Substitutions in a minibinder against NusB

A phenylalanine stood out on one helix of the target, offering a flat, nonpolar ring that both interface helices of our binder reached. The target was the transcription antitermination protein NusB from Entomoplasmataceae, and the binder was a 64-residue miniprotein.

Target sequence: MSEFKINLTDRRRILVQLFYRYALTNSDISVIKQDLLDETQEKLDIPTFEIANKVADQIFEIIDVIVPVLSIKWQWERIPAYVQSALIIGTYEIKNTDTPKPVTINEILKLIKFAMPDYEYKYVNAVLDKMEKPNG

Starting binder: NERRERLKEAYRSFSRPLIRIMRRAFRGADGSEESRRLFNAIIAFQEAAKQLYEELLEEIDEEE

Structure prediction before any mutation:
Amino acid sequence: MSEFKINLTDRRRILVQLFYRYALTNSDISVIKQDLLDETQEKLDIPTFEIANKVADQIFEIIDVIVPVLSIKWQWERIPAYVQSALIIGTYEIKNTDTPKPVTINEILKLIKFAMPDYEYKYVNAVLDKMEKPNG
Amino acid sequence: NERRERLKEAYRSFSRPLIRIMRRAFRGADGSEESRRLFNAIIAFQEAAKQLYEELLEEIDEEE
């Protein structure tokens, strides 16, 4: 188990896909916790499992950080579920890891470009760029 | 209310299997153009279905 290691690119994809289900279905966060225990899902290494739990535990705090930086034209509920998940994971990574913010933004944009090639990427970049690392 | 909960239940029973299929299909994906197109199609469908679901919820709420 400990020898199984998910690289950072795959970890981001897995986390975004996991929380996409939450965003898409307005699920109780307990559904995400149950998904983490379900061995029929994509197998997780220990660090990815721990991050998923931490994101789940603070999901509303993360959203509360995102919502104020949205422009007045955009409401959280109108943002596509996949982008909501990507913003949640990107915000968590910027605020809680030592990954440089430009790297996180670029990798999150790659996921969105892959999943939704027609989406306006400048908006996502603008939102994540406003997030501050803890040693700000 | 009961109508709201029935709609929510129907939507979740429909969308959850698609999410599971999407996750399984993409675990083995080799980055091919066809796999990408399939993934994009599933995302586009789920986003449209979510939008319709939310519109139907609003209609129920407005009738109340």

Every structure and every effect on binding that I describe was computed, not measured.

That phenylalanine was the target's F114, and the binder's F26, R36 and F39 gathered around it. The binder's first helix also ran along the target's Y20, R21, L24 and T25, while its second reached the target's P80, A81 and Y82. Each candidate made one substitution in the incumbent, the best binder so far, and was compared with it.

Candidate 1. The substitution was I19M, and predicted binding was about unchanged from the starting design. On the binder's first helix, isoleucine had rested against the target's R21 and L24. Methionine, longer and more flexible, kept both and also reached the target's Y20. The extra contact brought no clear benefit, so the starting design remained the incumbent.

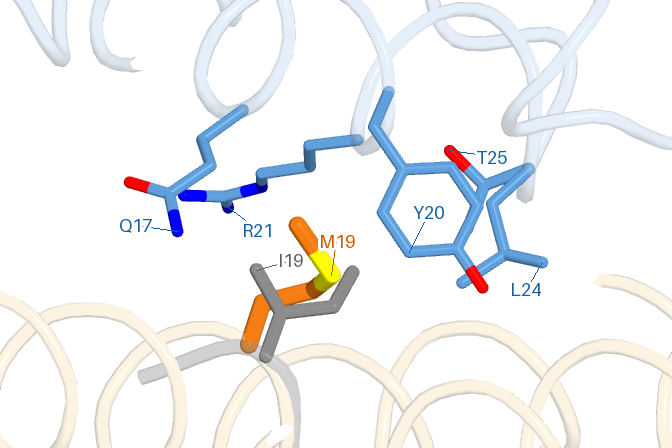
I19M, with the old side chain in gray, the new one in orange, and target residues Q17, Y20, R21, L24 and T25 in blue. Dashes in these pictures mark polar contacts in a single prediction; the description keeps to bonds found in a majority of the models.

Candidate 2. My read on I43F, from the prediction, was a loss in affinity. Isoleucine, on the second helix, had nestled among the target's Y20, Y82 and M116. With phenylalanine, the binder could not be placed reliably. I suspected that the rigid ring was too bulky for that space, and the substitution was dropped.

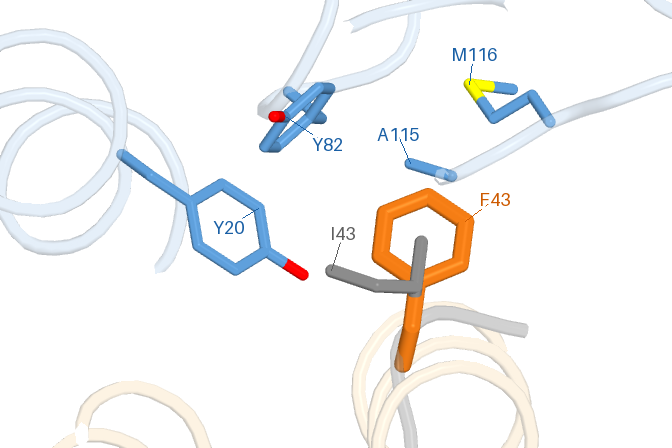
I43F with target residues Y20, Y82, A115 and M116.

Candidate 3. R23A had essentially no effect on computed binding. This first-helix arginine had hydrogen-bonded to the target's Q41 and to the backbone of its Q17 and L18, whereas alanine only grazed Q17. But arginine had also sat near the target's positively charged R21, so relief from repulsion may have offset the lost bonds. The incumbent kept R23.

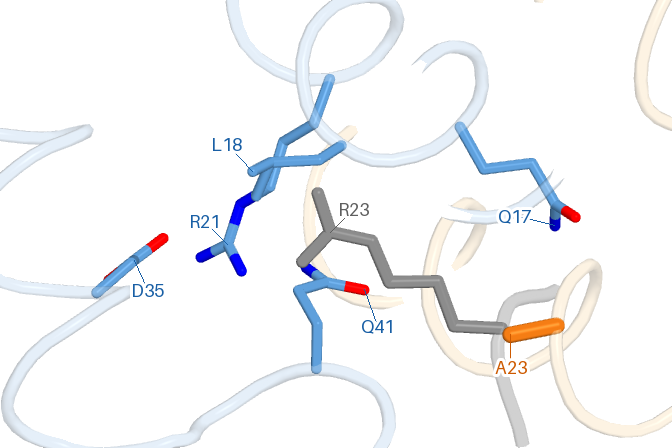
R23A with target residues Q17, L18, R21 and Q41.

Candidate 4. According to the structural model, F26Y greatly increased binding. Phenylalanine, on the first helix, had lain against the target's F114. Tyrosine kept that contact and added the target's R13, while elsewhere the binder's Q46 met the target's Y20. A ring with a polar tip plausibly suited a spot between an aromatic and a charged neighbor, although no hydrogen bond appeared for the hydroxyl. This became the incumbent.

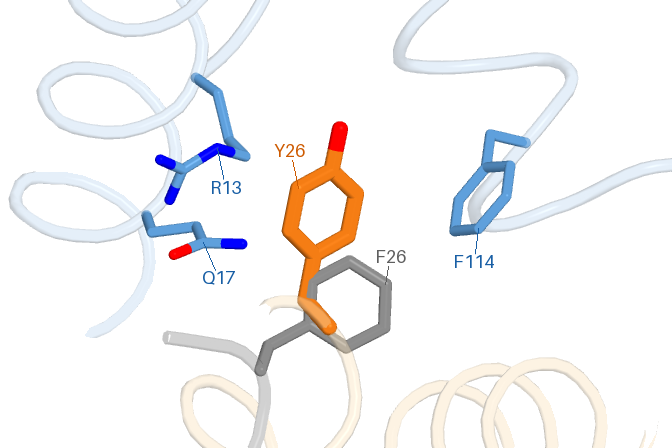
F26Y with target residues R13, Q17 and F114.

Candidate 5. With I43F built into the new incumbent, the target was predicted to find it a far looser partner. Isoleucine's fit against the target's Y20, Y82 and M116 again gave way to a complex with no dependable arrangement. Seeing this in a second background strengthened my suspicion that the space could not take a ring. I43 stayed.

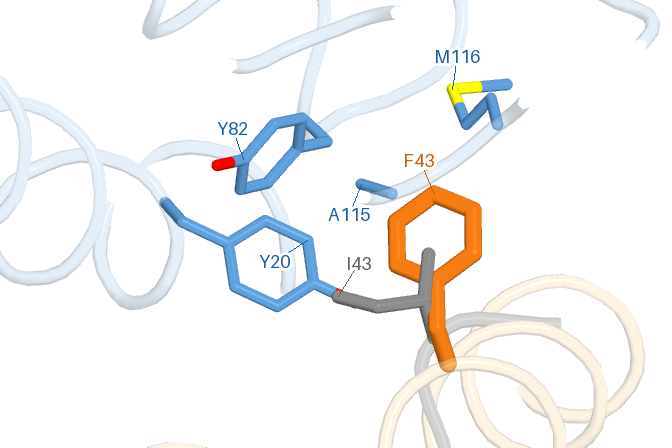
I43F among the target's Y20, Y82, A115 and M116.

Candidate 6. Put simply, R36M was expected to make the binder stick far less tightly. Arginine, on the second helix, had leaned on the target's F114, and the methionine variant yielded no trustworthy complex. Arginine's flat, charged end can interact favorably with an aromatic ring, which may be what methionine failed to replace. R36 was retained.

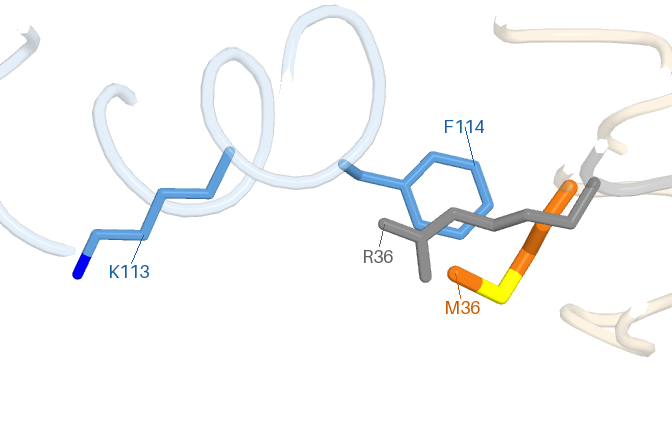
R36M with target residues K113 and F114.

Candidate 7. For N40V, the computed verdict was little change from the incumbent. Asparagine, on the second helix, had hydrogen-bonded to the backbone of the target's F114 and A115. Valine's side chain cannot make such bonds, but it touched the target's P117 instead. Polar contact seemed to have been traded evenly for nonpolar contact, and N40 stayed.

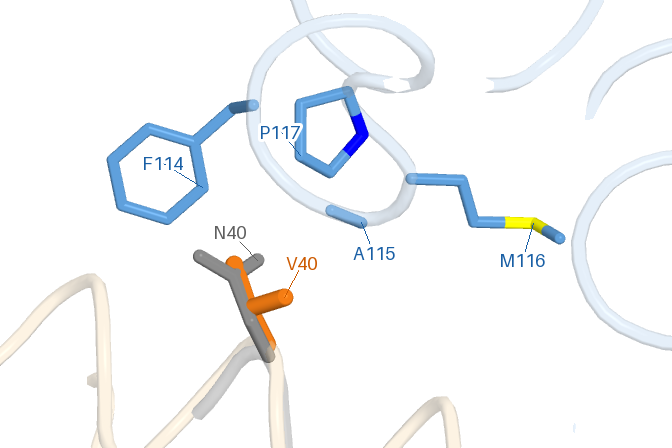
N40V with target residues F114, A115, M116 and P117.

Candidate 8. I read the prediction for R16D as probably no real difference in affinity. On the first helix, an arginine close to the like charge of the target's R21 became an aspartate that formed a salt bridge with it. Other contacts appeared too, but the binder's I43 and Q46 both came off the target's Y20, perhaps cancelling the benefit. The substitution was not carried forward.

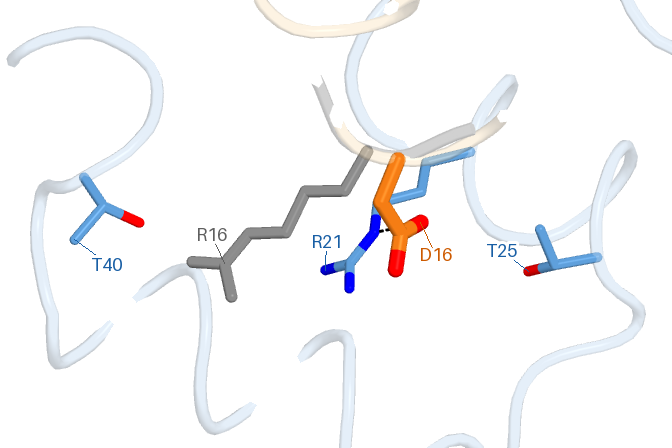
R16D with target residues R21, T25 and T40.

Candidate 9. F39Y improved predicted binding. On the second helix, tyrosine covered the target's F114 and A115 just as phenylalanine had, so the local contacts did not explain the gain. The visible changes were at the binder's R12, which gained a backbone hydrogen bond with the target's R21 and a salt bridge with its D28, possibly through a small adjustment in fit. The incumbent now carried F26Y+F39Y.

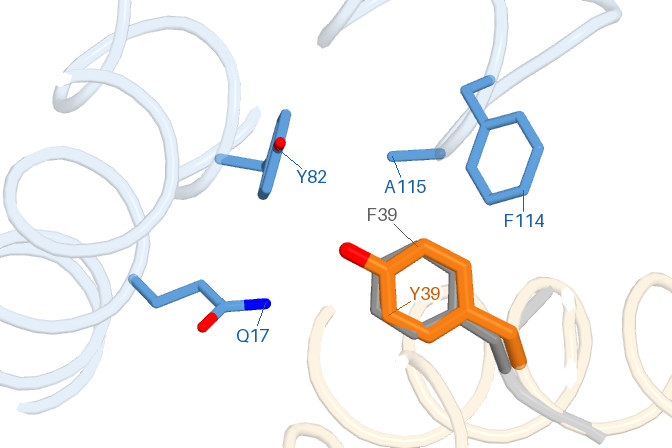
F39Y with target residues Q17, Y82, F114 and A115.

Candidate 10. In the model, E47D sharply decreased binding. Glutamate, on the second helix, had hydrogen-bonded to the target's Y20 and to the backbone of its A81 and Y82, while lying against its P80. Aspartate only brushed these residues. It has the same charge but is one carbon shorter, so I inferred that reach mattered here. E47 stayed.

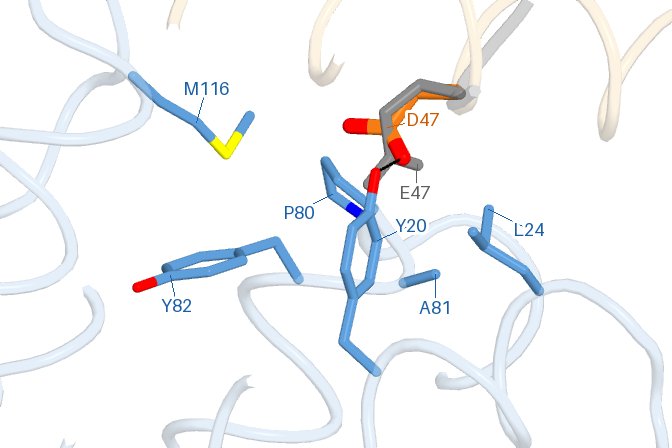
E47D with target residues Y20, P80, A81 and Y82.

Candidate 11. With I19M introduced into this incumbent, the target was predicted to find it a tighter partner. Both side chains lay against the target's Y20 and R21. Elsewhere, the binder's I43 gained a backbone hydrogen bond to that Y20, and its R12 lost the target's D28. Those changes offered no clear explanation, but the substitution had been neutral at first, so its value apparently depended on the surrounding design. The incumbent became I19M+F26Y+F39Y.

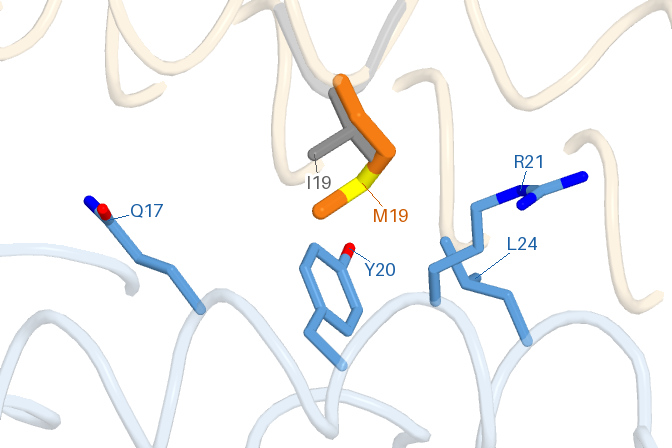
I19M with target residues Q17, Y20, R21 and L24.

Candidate 12. In plain terms, R23Q made the modelled binder stick less tightly. Arginine had been lying against the target's Q41 and hydrogen-bonding to it, while glutamine scarcely reached the target's Q17 or Q41. Along the same helix, the binder's R12 and S15 lost hydrogen bonds to the target's R21, and the binder's R16 lost a salt bridge to the target's D38. The loosening seemed to have spread, and R23 stayed.

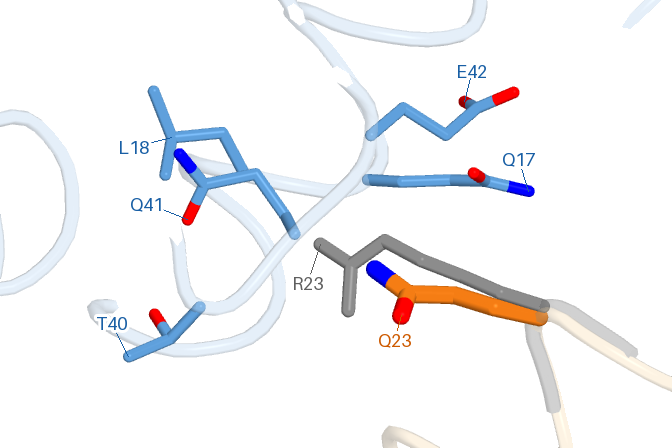
R23Q with target residues Q17, L18, T40 and Q41.

Candidate 13. The substitution was R23S, and the prediction was weaker binding than the incumbent's. Serine made a hydrogen bond to the target's Q17 but gave up arginine's hold on the target's Q41, which sat in a loop. In this background, a short polar side chain apparently could not make up for that loss. The incumbent stood.

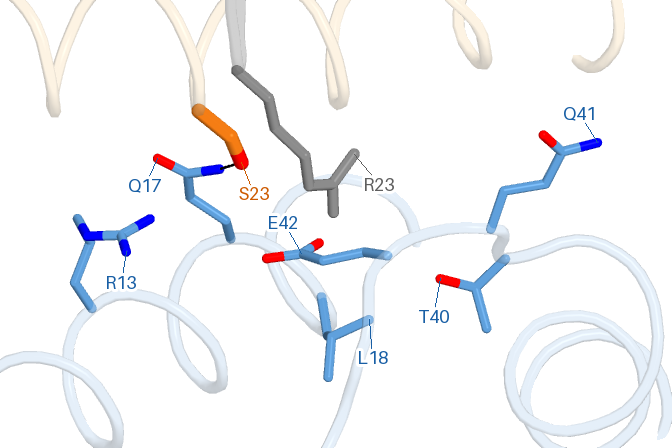
R23S with target residues R13, Q17, L18 and Q41.

Candidate 14. My read on K50A was a large loss in predicted affinity. Lysine, on the second helix, had stretched across the target's L24 and A81. With alanine, the whole binder shifted: its A50 and Y11 met the target's R21, Y11 left the target's L24 and T25, and the binder's K8 paired with the target's D38. Lysine's long hydrocarbon stem may have helped set the binder's position. K50 was kept.

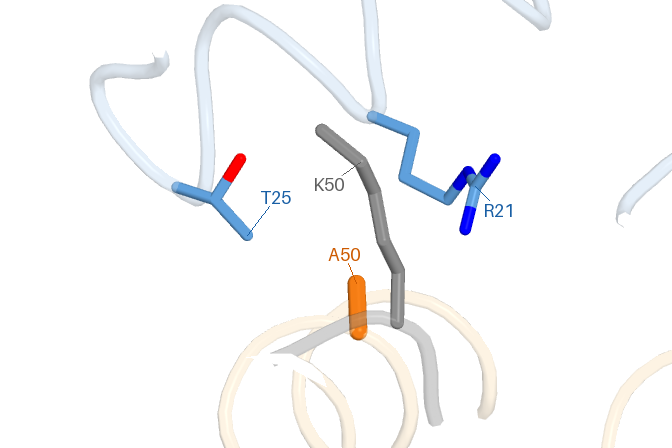
K50A, with the two binders superimposed and target residues R21 and T25 drawn.

Candidate 15. Y11L weakened computed binding. Tyrosine, on the first helix, had covered the target's L24 and T25 and hydrogen-bonded to the backbone of L24. Leucine kept only the contact with T25. Nonpolar bulk alone seemed insufficient, although this candidate could not separate the value of the ring from that of its hydroxyl. Y11 remained.

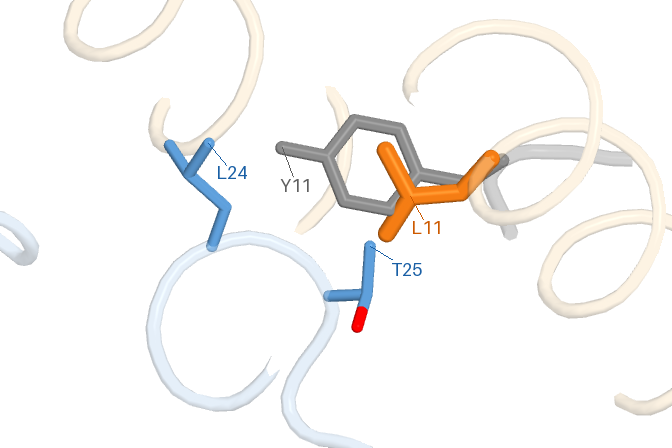
Y11L with target residues L24 and T25.

Candidate 16. According to the calculation, E47L greatly decreased binding. Leucine's side chain could supply none of glutamate's hydrogen bonds to the target's Y20, A81 and Y82, and no convincing bound arrangement emerged. Together with the aspartate result, this suggested that the position needed a hydrogen-bond acceptor and enough length to deliver it. Glutamate stayed.

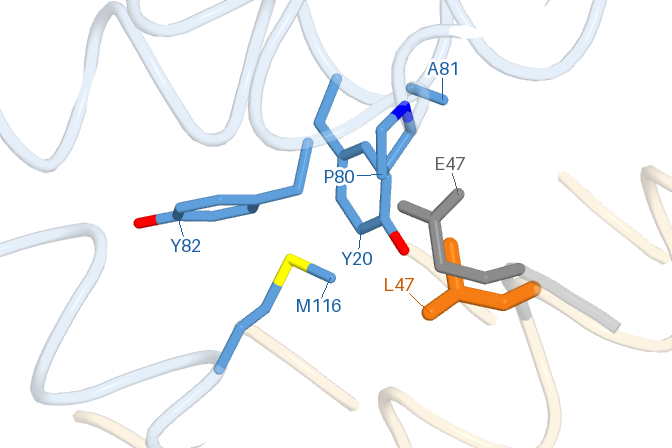
E47L laid onto the incumbent's pose, with target residues Y20, P80, A81 and Y82.

Candidate 17. With S15E engineered in, the binder was expected to be a looser partner. Serine, on the first helix, had hydrogen-bonded to the target's R21. Glutamate formed a salt bridge there and touched the target's T25, but the binder's Y11, R12 and R16 lost interactions with the target's L24, R21 and D38, respectively. Accommodating the larger side chain may have cost more than the charge pair returned, and S15 was kept.

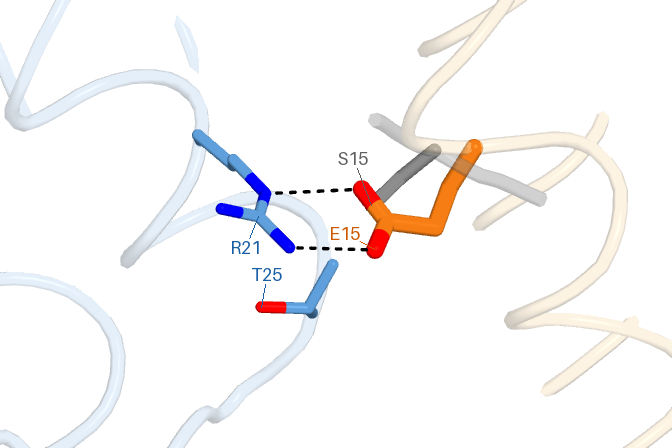
S15E with target residues R21 and T25.

Candidate 18. Simply put, I43V was predicted to make the binder stick less tightly. Isoleucine had fitted against the target's Y20, Y82, A115 and M116. Valine, one carbon smaller, merely skimmed Y20, A115 and M116. Since the larger phenylalanine had also fared poorly, I inferred a space closely matched to isoleucine, which stayed.

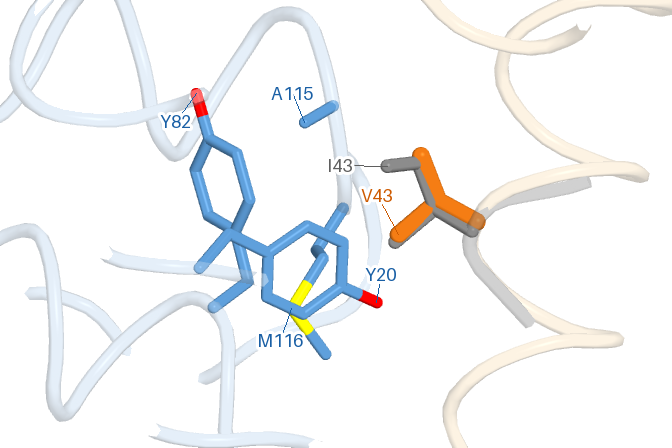
I43V with target residues Y20, Y82, A115 and M116.

Candidate 19. For R23E, computed binding was about level with the incumbent's. Glutamate gave up the target's Q41, settled against its Q17 and formed a salt bridge with its R21, while the binder's R12 and S15 lost their hydrogen bonds to that arginine. The new charge pair may have provided compensation that glutamine and serine could not. The incumbent was unchanged.

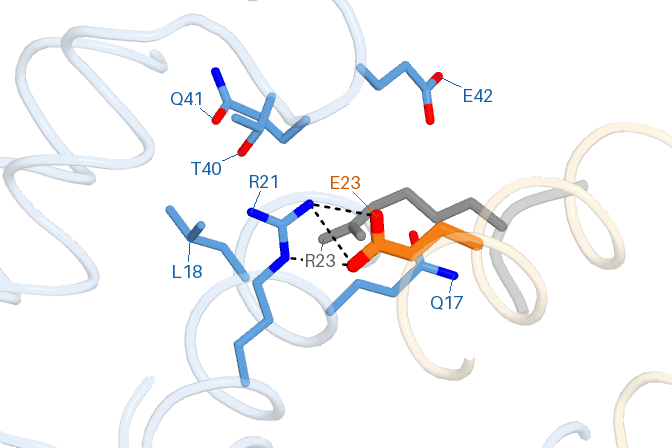
R23E with target residues Q17, L18, R21 and Q41.

The best design overall was candidate 11, carrying I19M+F26Y+F39Y. Its interface was modelled with confidence, and its predicted binding was far better than the starting design's.

Final binder: NERRERLKEAYRSFSRPLMRIMRRAYRGADGSEESRRLYNAIIAFQEAAKQLYEELLEEIDEEE

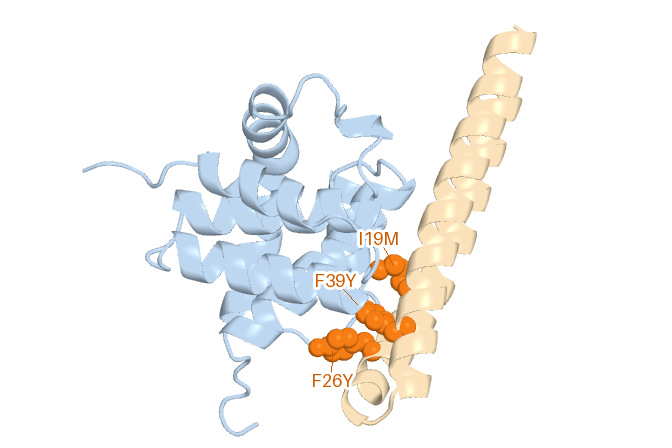
The final complex, with the target in pale blue, the binder in pale orange, and the side chains that differ from the start as orange spheres.

So what did this target want from a binder? Around the target's F114, the predictions favored tyrosine over phenylalanine at binder positions 26 and 39, and arginine over methionine at 36. In the final complex, the binder's Y26 also reached the target's R13, and its Y39 hydrogen-bonded to the target's Q17. On the binder's second helix, the predictions favored a closely fitting isoleucine at 43, a glutamate at 47 long enough to bond to the backbone of the target's A81 and Y82, and a lysine at 50 spanning the target's L24 and A81.

On the binder's first helix, they favored tyrosine at 11, a small serine at 15 and, once the two new tyrosines were present, methionine at 19. Binder position 23 accepted alanine in the starting design, but later did better with arginine or glutamate than with glutamine or serine. Positions 16 and 40 each tolerated the one alternative tried.

The predictions argued against enlarging or shrinking the binder's I43, shortening its E47 or making it nonpolar, trimming its K50 to alanine, and swapping its Y11 or R36 for a simple nonpolar chain. They also gave no reward for new salt bridges to the target's R21: whether made from binder position 15, 16 or 23, each came with lost contacts elsewhere, and none improved predicted binding.